The target is a DUF995 domain-containing protein from Legionella.

Target sequence: MKTLPIVAALLTTSSLSFAASISSMSKAEVTEAITDKTITTISAATLNDKLLANSFTGYYGKDGKMMGAFAKPTEGAPQNDKGTWLVKEDGSVCMTWEHWFNGKEDCVYFYKLNNGLLVVGANQNFESVILNSDIKSGNQTATPPQTNQ

Starting binder: DILRKLLRLLREYAASSEQSDEEDLLDIIAELIELVETTDSEATARAILRFAKDLVKFLPSRSSSGDGGDGGSKAFVISEAIEEMLAEEEEE

Predicted structure:
């Protein structure tokens, strides 16, 4: 019986199948990482071969409410919105906005990296990264970021 | 190979950076490139490489915070290396 190779193979076949060395964050891990945090993303998405470089800043409230804003104007949607968020048992973070996505639930998975977080959509599209320096405690959307040090 | 040379370059750029925001972005890009080495799927490897190339475009804004950085030059070198790897994977 080759138990060690079988165990290693099981560990390398995570539900996403894209890398042997990484798994999405658990419900407990992601809840601790983002609750009561204001998070700014580096969002790299391509639409029609153009980089749609637009940073998202969101506050994930302890009460399950959230506020969000894009750094740049958005076509056909407000630049700011309010919503709710929750973490499902598989660790996915699911957001429902008043206006964005026509009010449909949008779910992402977070991956912990040494230097930040990786955000992957439920459809396995790589969506953004969040640098450790861009995770701030509390609701910073009501207080300007301290960029003048 | 080209991928391992890119990882060394990214780590050297990060280690020599005087900008913590630039260093953090370079480090996270390097971590993404490391994931390419451990993927079992060519489609996933290509997706990671495209994502990393798009993130590299943010280096100039992270390197210009007060020191007159050369992030545009770093971004160009890194982006060309990624594009070369992507072109090799599409060869038929």
């Amino acid at each position: 019986m080759k138990t060690l190779p079988i165990v290693a193979a099981l560990l390398t076949t995570s539900s996403l199948s894209f890398a042997a060395s990484i798994s999405s964050m658990s419900k407990a891990e992601v809840t601790e990482a983002i609750t009561d945090k204001t998070i700014t993303t580096i969002s790299a998405a391509t639409l029609n071969d153009k980089l749609l470089a637009n940073s998202f800043t969101g506050y994930y409230g302890k009460d399950g409410k959230m506020m969000g804003a894009f750094a740049k104007p958005t076509e056909g949607a407000p630049q700011n919105d309010k919503g709710t968020w929750l973490v499902k048992e598989d660790g996915s973070v699911c957001m429902t906005w008043e206006h964005w996505f026509n009010g449909k639930e949008d779910c992402v998975y977070f991956y912990k990296l040494n230097n930040g977080l990786l955000v992957v959509g439920a459809n396995q599209n790589f969506e953004s990264v969040i640098l450790n320096s861009d995770i701030k405690s509390g609701n910073q959307t009501a207080t300007p970021p301290q960029t003048n040090q | 190979d080209i991928l391992r040379k890119l990882l060394r370059l990214l780590r050297e750029y990060a280690a020599s950076s005087e900008q913590s925001d630039e260093e953090d972005l370079l480090d996270i890009i390097a971590e993404l490139i490391e994931l390419v080495e451990t993927t079992d799927s060519e489609a996933t490897a290509r997706a990671i490489l495209r994502f990393a190339k798009d993130l590299v475009k943010f280096l100039p804004s992270r390197s210009s915070s007060g020191d007159g950085g050369d992030g545009g030059s770093k971004a160009f070198v890194i982006s060309e290396a990624i594009e070369e790897m992507l072109a090799e994977e599409e060869e038929e």

All structures and binding effects described here are computed predictions, not measurements.

Q: Is E31Y+L55V predicted to be a favourable change to the starting binder?

A: No, strongly unfavourable. Binder E31, in helix 2, packs against target L113 and hydrogen-bonds to N114 and N115, including their backbone. L55, in helix 3, rests on target I42 and V129. No reliable pose emerges, perhaps because tyrosine cannot reproduce those bonds and valine has less reach.

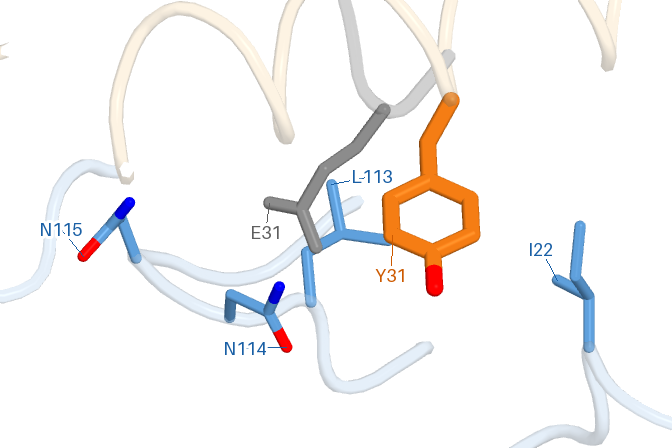
E31Y near target L113, N114 and N115, with the old side chain gray, the new one orange and the target blue. In every panel, a dashed line is a polar contact in that particular model; a bond that most other predictions lack is treated as absent in the text.

Q: Is the D27E+F51Y variant predicted to be the better binder?

A: No, far worse, with no dependable placement. Binder D27 lies against target N115, while F51 covers L118 and the F126–V129 stretch. A hydroxyl may suit that largely nonpolar patch poorly, though the longer acid at 27 could contribute.

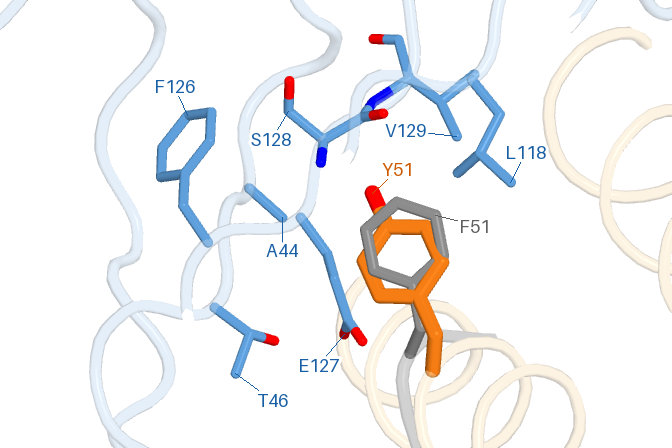
F51Y beside target L118, F126 and V129.

Q: Could D21H+E31W+L32W cost the binder some of its predicted grip?

A: Yes, the modelled grip loosens greatly and the pose is uncertain. Binder D21 only grazes target L131 and S133, but L32 sits on L118. Adjacent tryptophans may crowd the interface while removing the E31 hydrogen bonds.

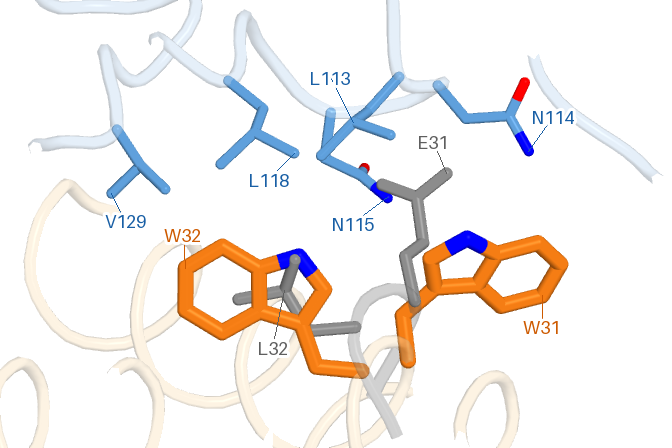
E31W+L32W overlaid on the baseline pose, near target L113, N114, N115 and L118.

Q: Might F51S+L55D+F58W be expected to bind more poorly?

A: Yes, much poorer binding is expected, without a trustworthy pose. Binder F51, L55 and F58 form a hydrophobic stripe along helix 3, with F58 on target I42. Serine removes a ring and aspartate brings charge to a greasy surface, plausibly undoing that packing.

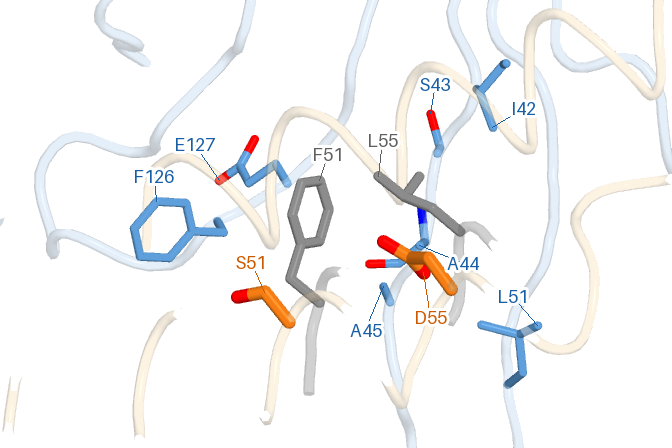
F51S+L55D overlaid on the baseline pose, near target I42, F126 and E127.

Q: Does E31Q+F51Y leave the predicted affinity intact?

A: No, predicted affinity drops sharply and the binder shifts. Binder Q31 keeps only part of the hydrogen bonding to target N114 and N115. Y51 bonds to the V129 backbone but leaves L118 and F126. Binder L35, T38 and T44 also lose contacts with target I22, A20 and F18, respectively. The new bond apparently cannot repay these losses.

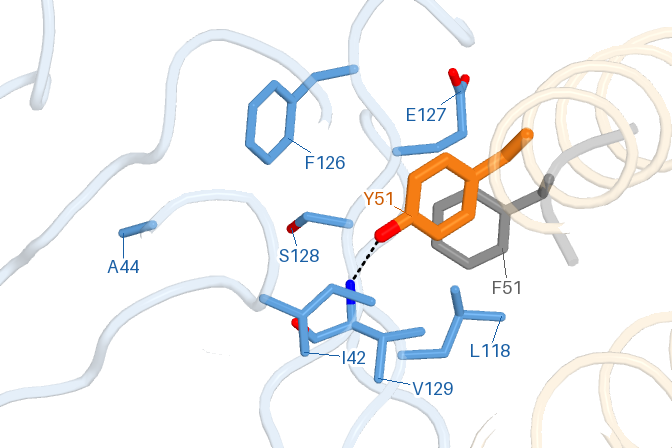
F51Y with target L118 and F126–V129.

Q: Do the predictions count I28L+D54I as favourable?

A: No, highly unfavourable, and no firm pose results. Binder I28 nestles among target L113, N115, G116, V129 and L131, and D54 touches target L51. Both replacements could pack on nonpolar neighbours, so the contacts do not explain this result.

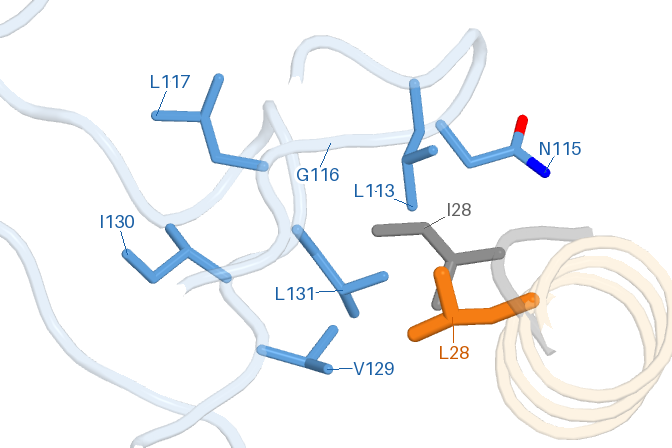
I28L among target L113, N115, V129 and L131.

Q: Should E31L+D54S+L55F make the better binder?

A: No, it is predicted far worse and cannot be placed reliably. Leucine's side chain cannot hydrogen-bond to the target's N114–N115 loop, and phenylalanine may fit awkwardly against I42 and V129. The effect of shortening binder D54 cannot be separated out.

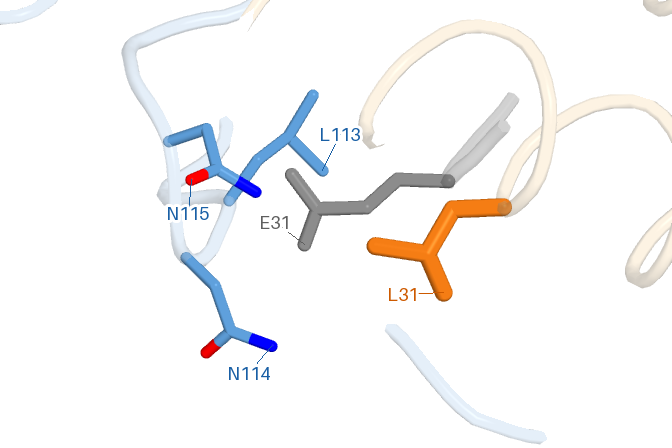
E31L overlaid on the baseline pose, near target L113, N114 and N115.

Q: Could D21H+I48L weaken the modelled grip?

A: No, the predicted grip tightens, and this variant becomes the baseline. Binder H21 packs on target L131, which aspartate scarcely reached. L48, in helix 3, keeps target F126 but gives up F18. Histidine's ring may cover L131 better, although neither edit is tested alone.

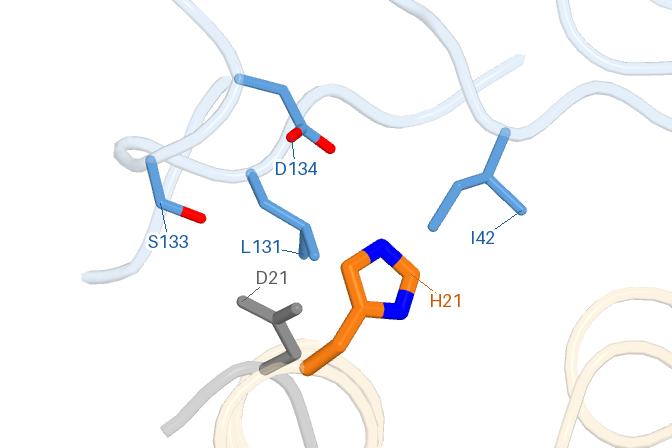
D21H near target L131, S133 and D134.

Q: Might D27G+E31G+F51W be expected to bind more poorly than this baseline?

A: Yes, far poorer binding is expected, with the pose unresolved. Glycines remove the side chains facing target N114 and N115 and may destabilize helix 2. Tryptophan may also be too large for the patch around target L118 and F126.

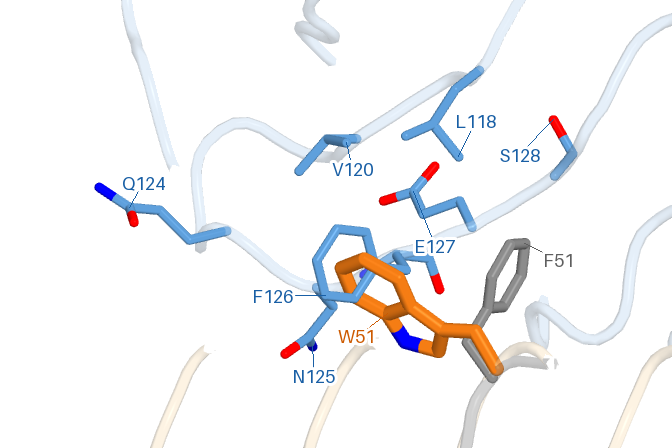
F51W overlaid on the baseline pose, near target L118, F126 and E127.

Q: Does D24I+L48I+F58Y preserve the computed affinity?

A: No, computed affinity falls steeply, and no convincing pose remains. In the baseline, binder D24 touches target L131, L48 touches F126, and F58 touches I42 and S43. L48I merely restores the starting residue, so suspicion falls more on the lost charge at 24 or the added hydroxyl at 58.

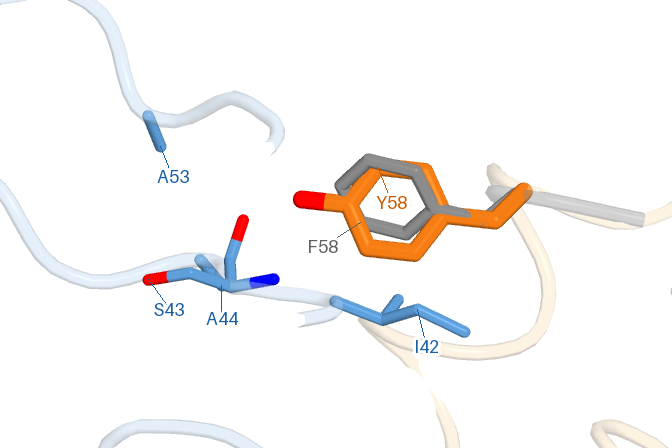
F58Y overlaid on the baseline pose, near target I42 and S43.

Q: Is I28M+E31W+T38I a favourable change in the predictions?

A: No, very unfavourable, leaving the placement in doubt. Binder T38 hydrogen-bonds to target S21 and pairs backbone to backbone with A20. Isoleucine lacks its hydroxyl, tryptophan lacks the E31 carboxylate, and methionine reshapes the contact with target L113 and V129. Polar anchoring may therefore suffer at two places.

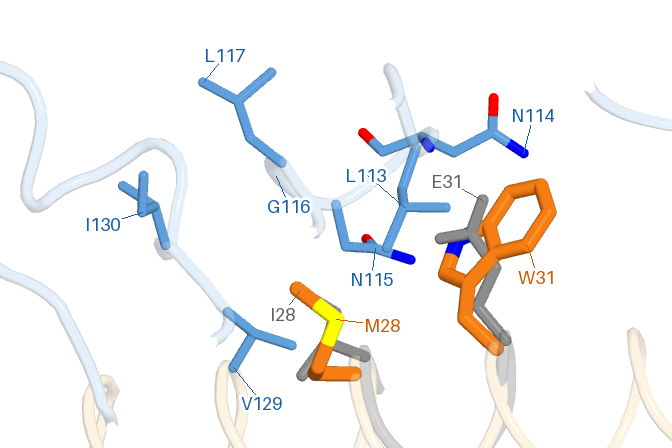
E31W+I28M overlaid on the baseline pose, near target L113, N114, N115 and V129.

Q: Is D27E+E31R+F51Y predicted to outperform the baseline?

A: No, it is predicted much worse and lacks a credible pose. Arginine donates hydrogen bonds where binder E31 can accept them, a likely mismatch for the target's N114–N115 loop. D27E and F51Y have already fared badly together, however, so arginine need not be the cause.

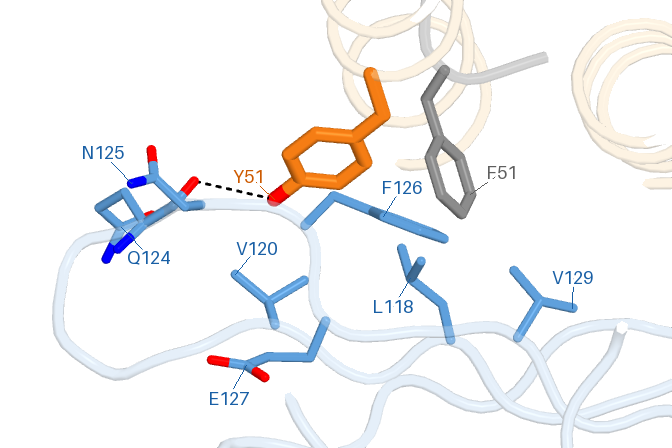
F51Y near target L118, F126, E127 and V129.

Q: Could D27L+I28L+D54S cost the binder any predicted grip?

A: No, the modelled grip tightens, making this the new baseline. Binder L27 keeps target N115, and L28 keeps L113, N115, V129 and L131. S54 only brushes target S43, whereas D54 lay on target A44. Binder E31 gains packing on N115. Leucine's helix-forming tendency and fewer acidic side chains may help, but no edit is isolated. I28L and D54S each appeared in much poorer variants, so the accompanying residues evidently matter.

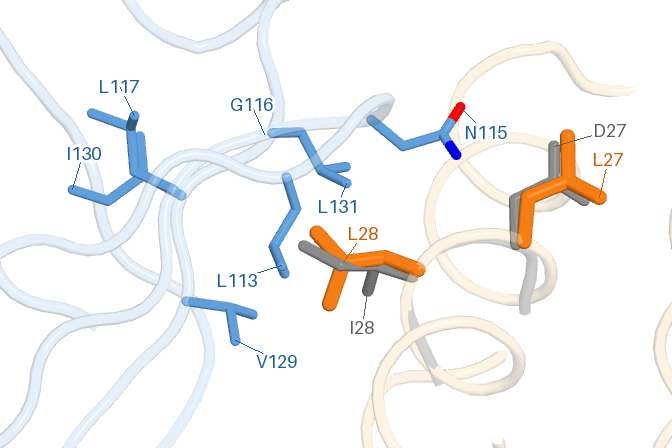
I28L+D27L beside target L113, N115, V129 and L131.

Q: Might E31D+T44M+K57L be expected to bind more poorly?

A: No, predicted binding is similar, and the baseline stays. Binder D31 keeps the bonds to the target's N114–N115 backbone and the N115 side chain, losing the one to the N114 side chain. M44 extends from target F18 to Q124 and F126, and L57 newly reaches target L51, while binder L25 loses I42. Keeping a carboxylate plausibly preserves the anchor, and gains and losses may cancel.

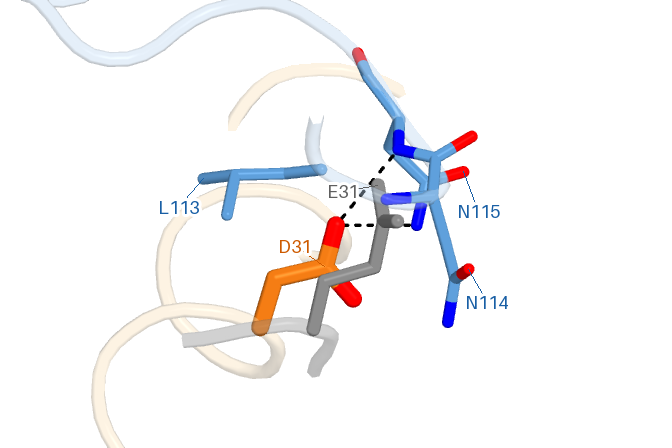
E31D facing target L113, N114 and N115.

Q: Does H21Y+L27Q+E31S leave the modelled affinity intact?

A: No, predicted affinity drops heavily. Binder H21 packs on target L131 and hydrogen-bonds to D134 in the baseline, whereas Y21 lies on I42. Q27 hardly meets target N115, and S31 keeps only L113, probably being too short to bond to the loop. Binder T38 also loses its bonds to target A20 and S21.

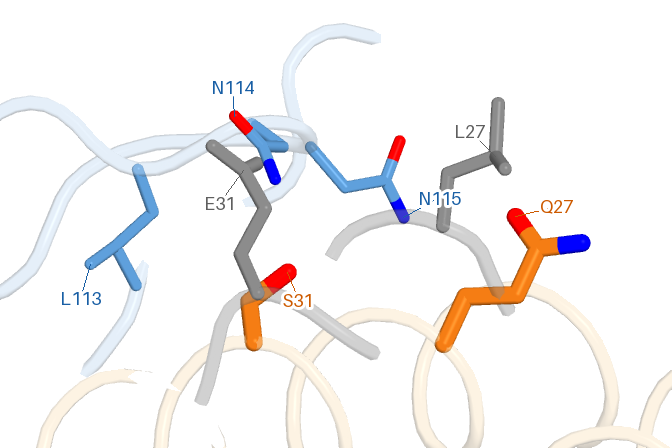
E31S+L27Q near target L113, N114 and N115.

The best design overall carries D21H+D27L+I28L+I48L+D54S and is predicted to bind better than the start, with a confidently modelled interface.

Final binder: DILRKLLRLLREYAASSEQSHEEDLLLLIAELIELVETTDSEATARALLRFAKSLVKFLPSRSSSGDGGDGGSKAFVISEAIEEMLAEEEEE

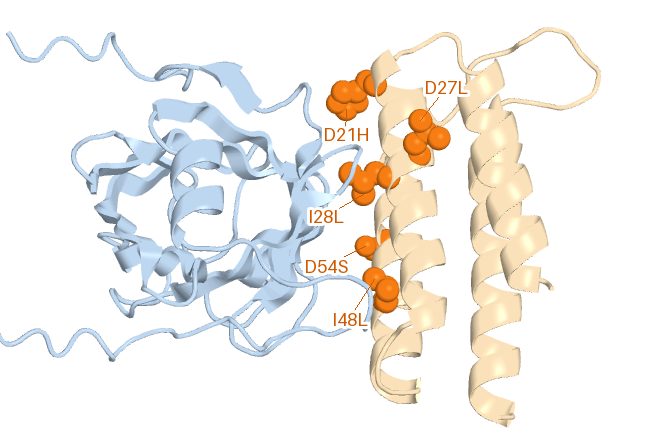
The final complex, with the target pale blue, the binder pale orange and side chains that differ from the start as orange spheres.

The predictions favor a carboxylate at binder position 31, facing target N114 and N115. Glutamate serves in the best design, aspartate appears tolerated, and every variant with another residue there fares far worse. They also favor phenylalanine at 51, over target L118 and F126–V129, since every variant with tyrosine, tryptophan or serine there does badly.

Around these, the favored binder has leucines at 28, 32, 35, 48 and 55 and phenylalanine at 58, covering the target's hydrophobic surface. At the edges it has H21 by target L131 and D134, D24 by L131, L27 by N115, T38 by A20 and S21, and a small serine at 54. Because edits always come in groups, individual preferences remain inferences, but the predictions argue against losing the acid at 31 or putting extra bulk, hydroxyls or charge into the hydrophobic centre.